Target, an HTH LytTR-type domain-containing protein from Lachnospiraceae: MRVRIEIEPELPEDEVIIRCRKVEEHILKLQQMAVDSGPGDSCIALQSGDTKYYVPLAQLLFFETEGKLVQAHTADRLYLTDRKLYELEESLPGSFMRISKSTIVNLDHIYSITRNLTASSIVEFYGTAKKVYVSRNYYKALTERLGEKRRKI

Starting antibody Fv, numbered sequentially along each chain: VH: EVQLVESGGGLVQPGGSLRLSCAASGFTISRYEMHWVRQAPGKGLEWVASILVYAGGTSYADSVKGRFTISADTSKNTAYLQMNSLRAEDTAVYYCARDPVGTLFGREPTGALDYWGQGTLVTVSS VL: DIQMTQSPSSLSASVGDRVTITCRASQSIGDWLAWYQQKPGKAPKLLIYSADDLESGVPSRFSGSRSGTDFTLTISSLQPEDFATYYCQQSDHIGDPYTFGQGTKVEIK

A model of the two together, with the target as the first chain:
């Protein structure tokens, strides 16, 4: 099977074209993977009260444990999930990162980090007063990930 | 079978140095938070230091900050505690312990130390 | 810095007694508390993690509970092998150092 990527900057949207002699199971599997890998509007099912919401991942700032449950935070809302942080860590895109035993953050929303050499450091987000803490053991990894993304700014 | 074996303890003069080793088997230390906990004779447990190997982070108790350095060698599956400027109050049995970190293992972190070594005695005496 | 205040410092009990040991955190630590058993000349052994979860292989007579910043280890019917020193421990879930309680020695009456 030959595989190549053609770059056409003027395309209105990305497309996947599968050329085959006939449609067999391995071709259908490739089609399904292309559908599952589409960019953009991934959502996660979350709970608030009796209501299930389908929240875009791009709106989420962080996930944080609260007792046996996990909270998911946007700038102005709070949701719950029964998924564990380790399950979320395995399924979330690479813009999300664990920063302590209790917190996964969306790196794309971090506005500032205030370092505390003797305890946890404070992570603040654009457009909200919400904050989370990065543990001393995760601090270096977090700043390296942010430095890779933002060193030109 | 999970095992942690400490070594390198002994008698040392005040101001001296000593390096402790914690050889791990039955698991890979790169996926765990490794800890040193000490116990002075007839006293309680005191946390000393930790290393989260894959994230490169270390933490120290205030009583040892600047004098002790925790490290790990993943190729030898071994954690170390370099102890410098030793004082009489550093006299203790030093335990190595692990805290599982829930990432690729399908396990949530608990902050508990689920396996301990047998300890190695460090005596700081003139 | 989070202080763990453990009480009592020692107690005497008979086989079959119900034993209760308490630990108070100086600030909220959620459920991030563990209980350990230590016998003379041995390393500590994990009994309870996450405040009330029993470690694998630990007898069901051991249980943990939490009320706010107060944590309790209970042994429902003390056995001869349970005479030991018990420690609570808070974990560094937010960047604070790990700290242990002072210990509770359980002795034969």

All structures and outcomes here were computed, and no affinity measurement supports them.

The first candidate carried three edits: R to M at heavy-chain position 107, E to D at heavy-chain 108, and P to I at light-chain 97. R107 had grazed target Y86, and P97 target R136. E108 had lain against target K84, L85 and Y86, hydrogen-bonding to the Y86 backbone and forming a salt bridge with target R98.

The set was predicted to be strongly beneficial and became the parent sequence. D108 kept the salt bridge and bonded to the backbones of both L85 and Y86, I97 packed against R136, and M107 remained peripheral. A shorter acid may fit this backbone better, though no edit was tested alone.

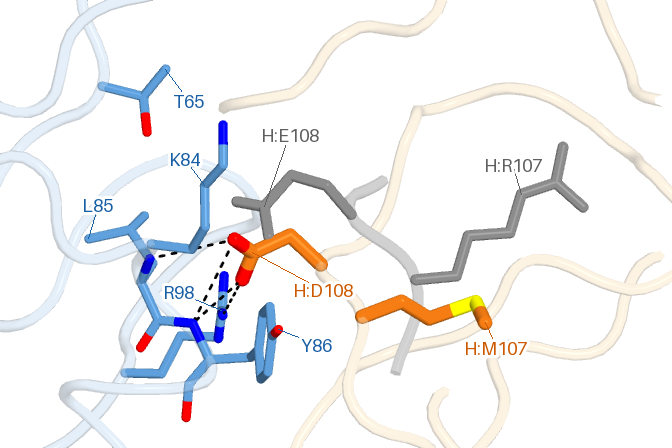
Heavy-chain E to D at 108 and R to M at 107 near target K84, L85, Y86 and R98, with old side chains gray, new ones orange and target residues blue. Throughout, dashed lines are the polar contacts of just the one model drawn; the description keeps to bonds found in a majority of the models.

Next, light-chain CDR3 received I to V at position 94 and G to P at 95. I94 had rested on target S120 and Y133 and shared a backbone hydrogen bond with target S135, while G95 had only brushed S120, S135 and R136.

The pair was predicted to be deleterious and was dropped. V94 retained the packing but lost the backbone bond, and P95 met target A119. Proline's rigidity may have bent the loop out of register.

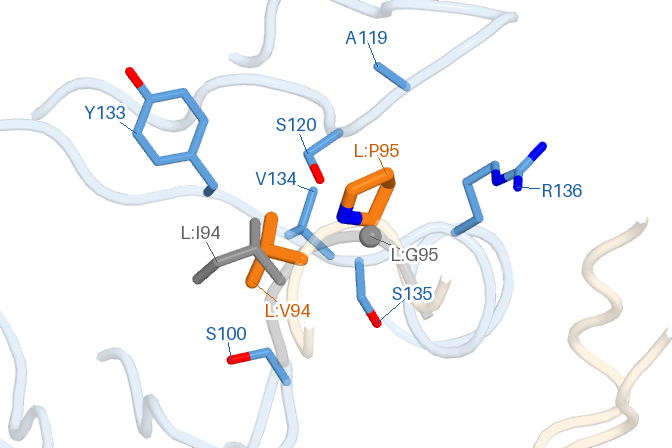
Light-chain I to V at 94 and G to P at 95, with target A119, S120, Y133, S135 and R136.

The third candidate combined E to D at heavy-chain position 33 with M to Q at heavy-chain 107. E33 had bridged to target K101 and hydrogen-bonded to target N137; M107 had skimmed target Y86.

These edits were also predicted to be deleterious. Q107 stayed marginal, and D33 still paired with K101 but no longer reached N137, which also lost bonds to heavy-chain S50 and S59. Glutamate's length was probably needed to serve both target residues.

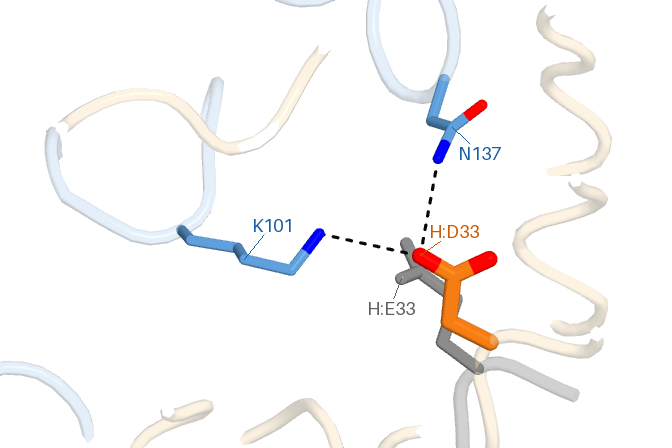
Heavy-chain E to D at 33, with target K101 and N137.

L to E at heavy-chain position 52 came with P to A at heavy-chain 109. L52 had packed against target N137 and Y138, and P109 against target R98 and K101.

The effect was predicted to be strongly deleterious. E52 lost Y138, and A109 lost R98. A charged group likely made a poor cover for the tyrosine ring, and alanine may have loosened the CDR3 loop.

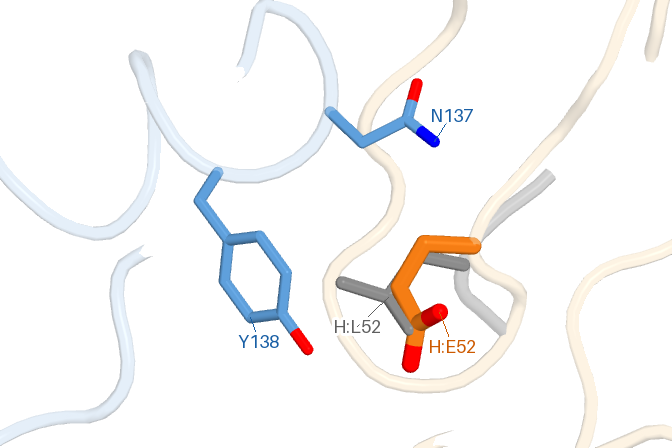
Heavy-chain L to E at 52, with target N137 and Y138.

The fifth candidate had S to Y at light-chain position 91 and G to S at light-chain 95. S91 had made no lasting target contact, and G95 only glancing ones.

Predicted to be beneficial, this candidate became the parent sequence. Y91 packed against target K101, while S95 touched the target only lightly. Heavy-chain Y60 gained a backbone bond to target R136, and heavy-chain K65, previously near that like charge, bonded to the backbone of target L117. An aromatic ring along the lysine's hydrocarbon stem and less charge repulsion could both have helped.

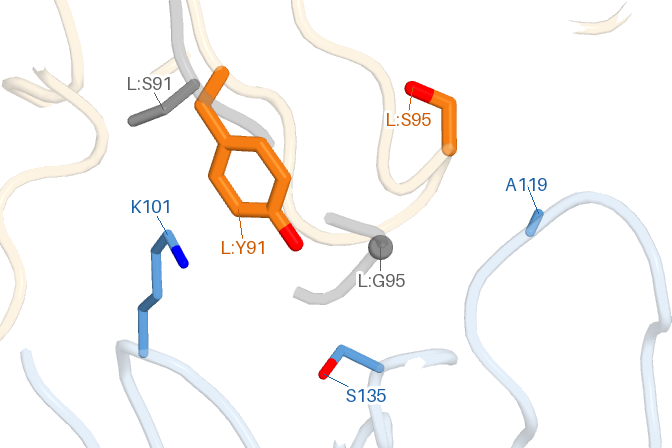
Light-chain S to Y at 91 and G to S at 95 near target K101, A119 and S135, with the old binder laid onto the new pose.

Three edits followed: S to G at heavy-chain position 59, D to Y at light-chain 96, and I to L at light-chain 97. S59 had contacted target R136 and hydrogen-bonded to target N137. D96 had nestled against target A119, S120 and S135, holding R136 through a salt bridge and hydrogen bonds. I97 had by then only grazed R136.

The combination was predicted to be strongly deleterious. No reliable binding arrangement emerged, so new contacts could not be assigned. Replacing the arginine's acidic partner with a bulky ring was a plausible cause.

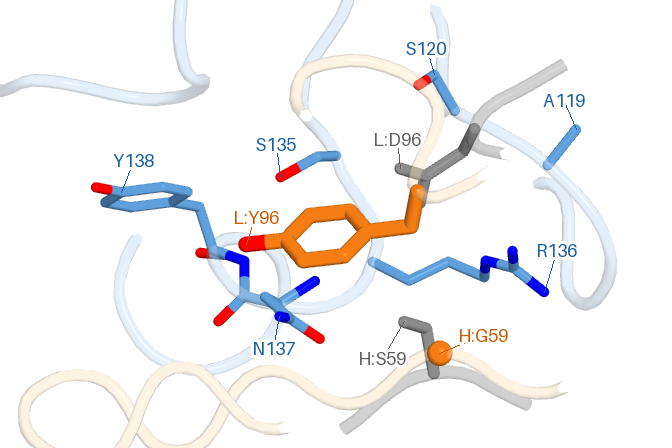
Light-chain D to Y at 96 and heavy-chain S to G at 59, laid onto the earlier pose near target S135, R136 and N137.

In the seventh candidate, the edits were W to T at light-chain position 32 and S to Y at light-chain 50. W32 had covered target K101 and S102, and the S50 backbone had bonded to target K68.

This pair was likewise predicted to be strongly deleterious, leaving the placement uncertain. Threonine probably could not replace the broad ring beside K101, and tyrosine may have crowded the K68 loop.

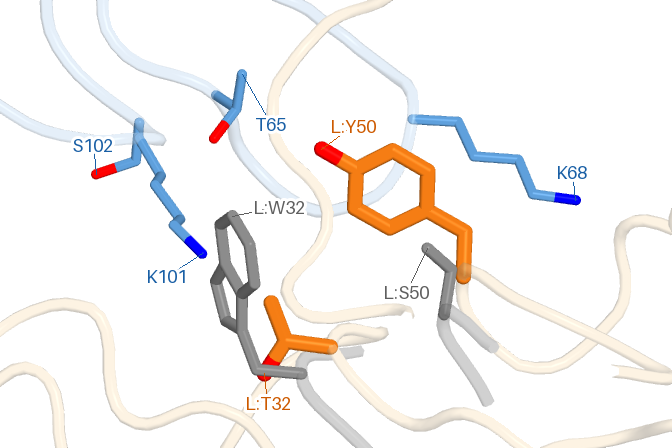
Light-chain W to T at 32 and S to Y at 50, with target K68, K101 and S102.

S to R at light-chain position 50 was then paired with Y to Q at light-chain 98. S50 had bonded to target K68 through its backbone, and Y98 had both packed against and hydrogen-bonded to target K101.

The change was predicted to be strongly deleterious. R50 kept its backbone bond and added one to the backbone of target G67, but Q98 scarcely reached K101. Losing that tyrosine may have been costly, as may placing a large, positive side chain beside K68.

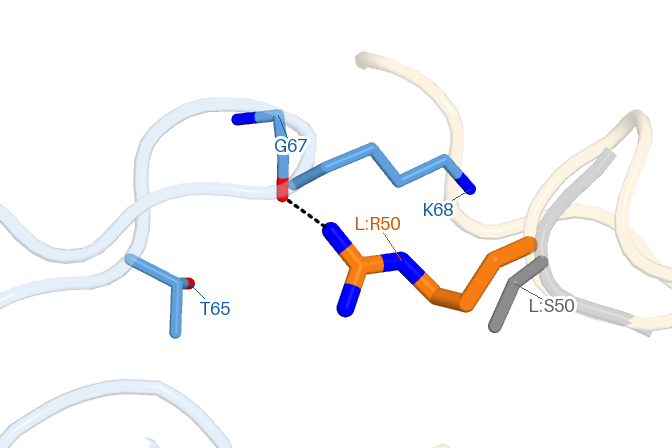
Light-chain S to R at 50, with target T65, G67 and K68.

The ninth candidate joined L to R at heavy-chain position 52, D to S at heavy-chain 108, and D to E at light-chain 96. L52 had lain on target N137 and Y138, D108 had engaged target L85, Y86 and R98, and D96 had held target R136.

Together they were predicted to be strongly deleterious, and no dependable complex was obtained. Removing an acid and adding an arginine probably clashed with this basic surface, but three contact sites had changed at once.

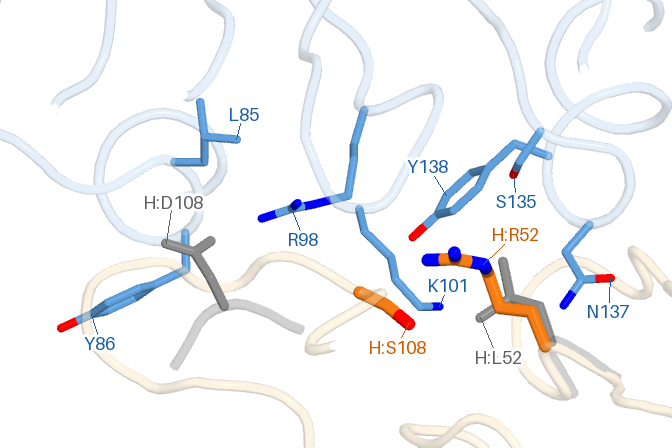
Heavy-chain D to S at 108 and L to R at 52, laid onto the earlier pose near target Y86, R98, N137 and Y138.

R to K at heavy-chain position 31 accompanied D to E at heavy-chain 108. R31 had no persistent target contact in this parent sequence, whereas D108 had bound target R98 and the backbone of target L85 and Y86.

Although conservative, the edits were predicted to be strongly deleterious. K31 made no steady contact either. E108 kept the backbone bonds and reached target K84 but lost the R98 salt bridge, which may have accounted for part of the decline.

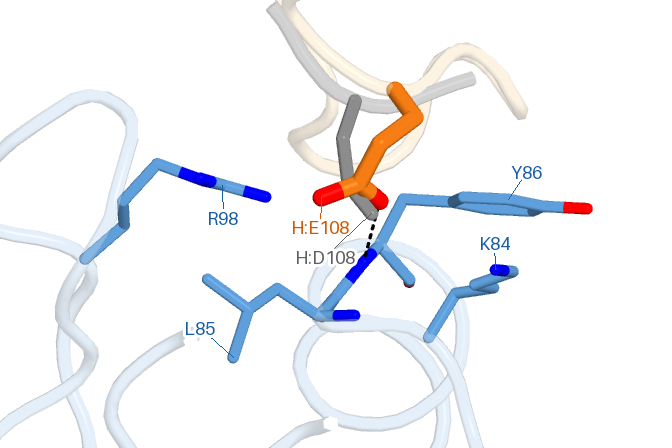
Heavy-chain D to E at 108, with target K84, L85, Y86 and R98.

The eleventh candidate carried V to T at heavy-chain position 53 and L to F at heavy-chain 113. Neither old residue had been in steady contact with the target.

The pair was predicted to be beneficial and was adopted as the parent sequence. The new residues also stayed off the target, but heavy-chain Y54 gained a hydrogen bond to target Y138, and heavy-chain A55 packed against that ring. Meanwhile, target K101 lost its salt bridge with heavy-chain D99 and its packing with light-chain Y98. Any benefit was presumably indirect, perhaps through loop shape.

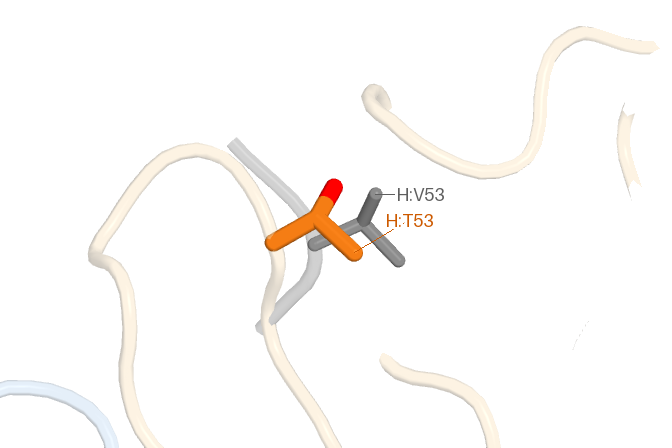
Heavy-chain V to T at 53, with no target residue close enough to draw.

Then came Y to F at heavy-chain position 54 and S to D at heavy-chain 59. Y54 had packed against and hydrogen-bonded to target Y138; S59 had touched target R136 and made a backbone bond to target N137.

This candidate was predicted to be deleterious. F54, lacking the hydroxyl, disengaged from the target. D59 gained a salt bridge to R136 but lost the N137 bond, and the bonds from heavy-chain Y60 and K65 disappeared. The new charge pair apparently could not offset those losses.

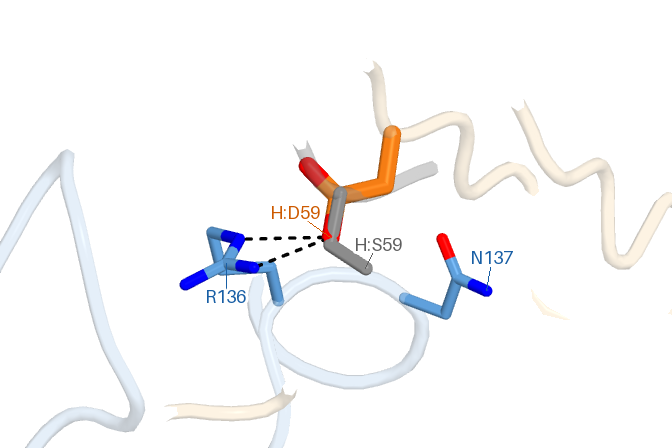
Heavy-chain S to D at 59, with target R136 and N137.

The thirteenth candidate had T to S at heavy-chain position 58, D to E at heavy-chain 108, and W to Y at light-chain 32. The T58 backbone had bonded to target N137, D108 had held target L85, Y86 and R98, and W32 had covered target K101 and S102.

The net effect was predicted to be neutral, so the parent sequence stayed. S58 preserved the backbone bond, and Y32 preserved the packing while bonding to the K101 backbone. E108 lost L85 but this time retained R98. Keeping that salt bridge and an aromatic ring at 32 may explain the tolerance.

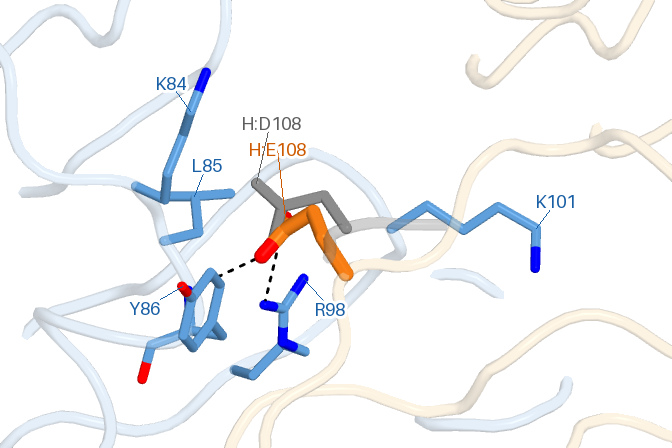
Heavy-chain D to E at 108, with target L85, Y86, R98 and K101.

L to F at heavy-chain position 52 was tried with D to K at heavy-chain 99. L52 had packed against target N137 and Y138, and D99 had lain at the edge of target K101.

These edits were predicted to be strongly deleterious, with no trustworthy placement on the target. K99 may have repelled K101, and phenylalanine may have been too bulky for leucine's space.

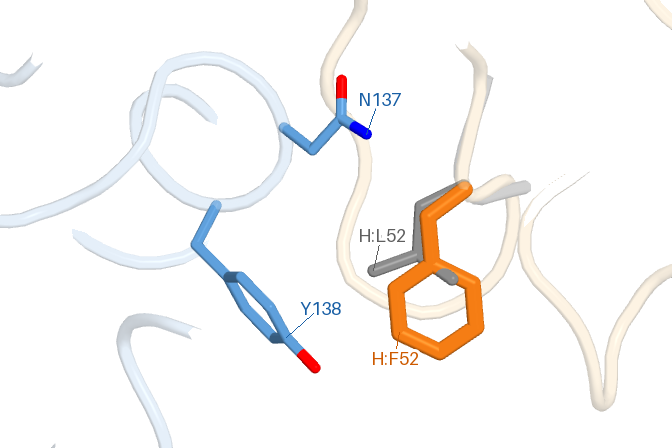
Heavy-chain L to F at 52, laid onto the earlier pose beside target N137 and Y138.

The best design was the eleventh candidate, which accumulated the edits of the first and fifth and was predicted to improve greatly on the start: VH: EVQLVESGGGLVQPGGSLRLSCAASGFTISRYEMHWVRQAPGKGLEWVASILTYAGGTSYADSVKGRFTISADTSKNTAYLQMNSLRAEDTAVYYCARDPVGTLFGMDPTGAFDYWGQGTLVTVSS VL: DIQMTQSPSSLSASVGDRVTITCRASQSIGDWLAWYQQKPGKAPKLLIYSADDLESGVPSRFSGSRSGTDFTLTISSLQPEDFATYYCQQYDHISDIYTFGQGTKVEIK

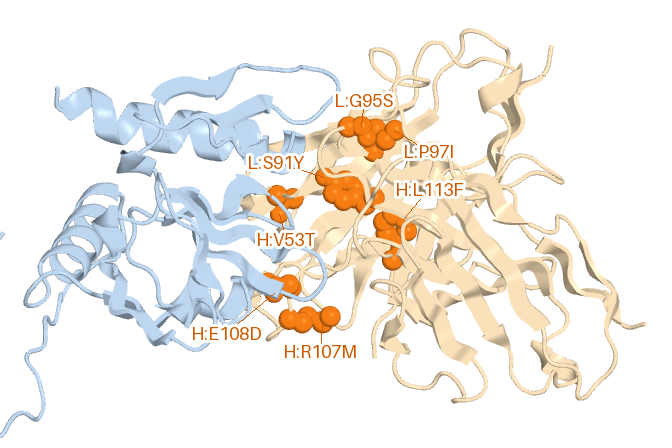
The final complex, with the target pale blue, the binder pale orange and side chains differing from the start as orange spheres.

Overall, the predictions favored acids facing the target's basic residues: heavy-chain E33 at K101, heavy-chain D108 at R98 and the L85–Y86 backbone, light-chain D96 at R136, and light-chain D52 and D53 at K68. Glutamate at heavy-chain 108 was tolerated in only one of its two returns. Target K101 was best served by aromatic neighbors, with W or Y at light-chain 32 and Y at light-chain 91 and 98. Target N137 and Y138 suited heavy-chain L52 for packing, with Y54 and S59 for hydrogen bonds.

The predictions argued against shortening heavy-chain E33, replacing heavy-chain L52 with charged or bulkier residues, putting proline at light-chain 95, removing the aromatic rings around target K101, or adding positive charge near the target's lysines. Because every candidate combined edits, these single-position preferences remained inferences.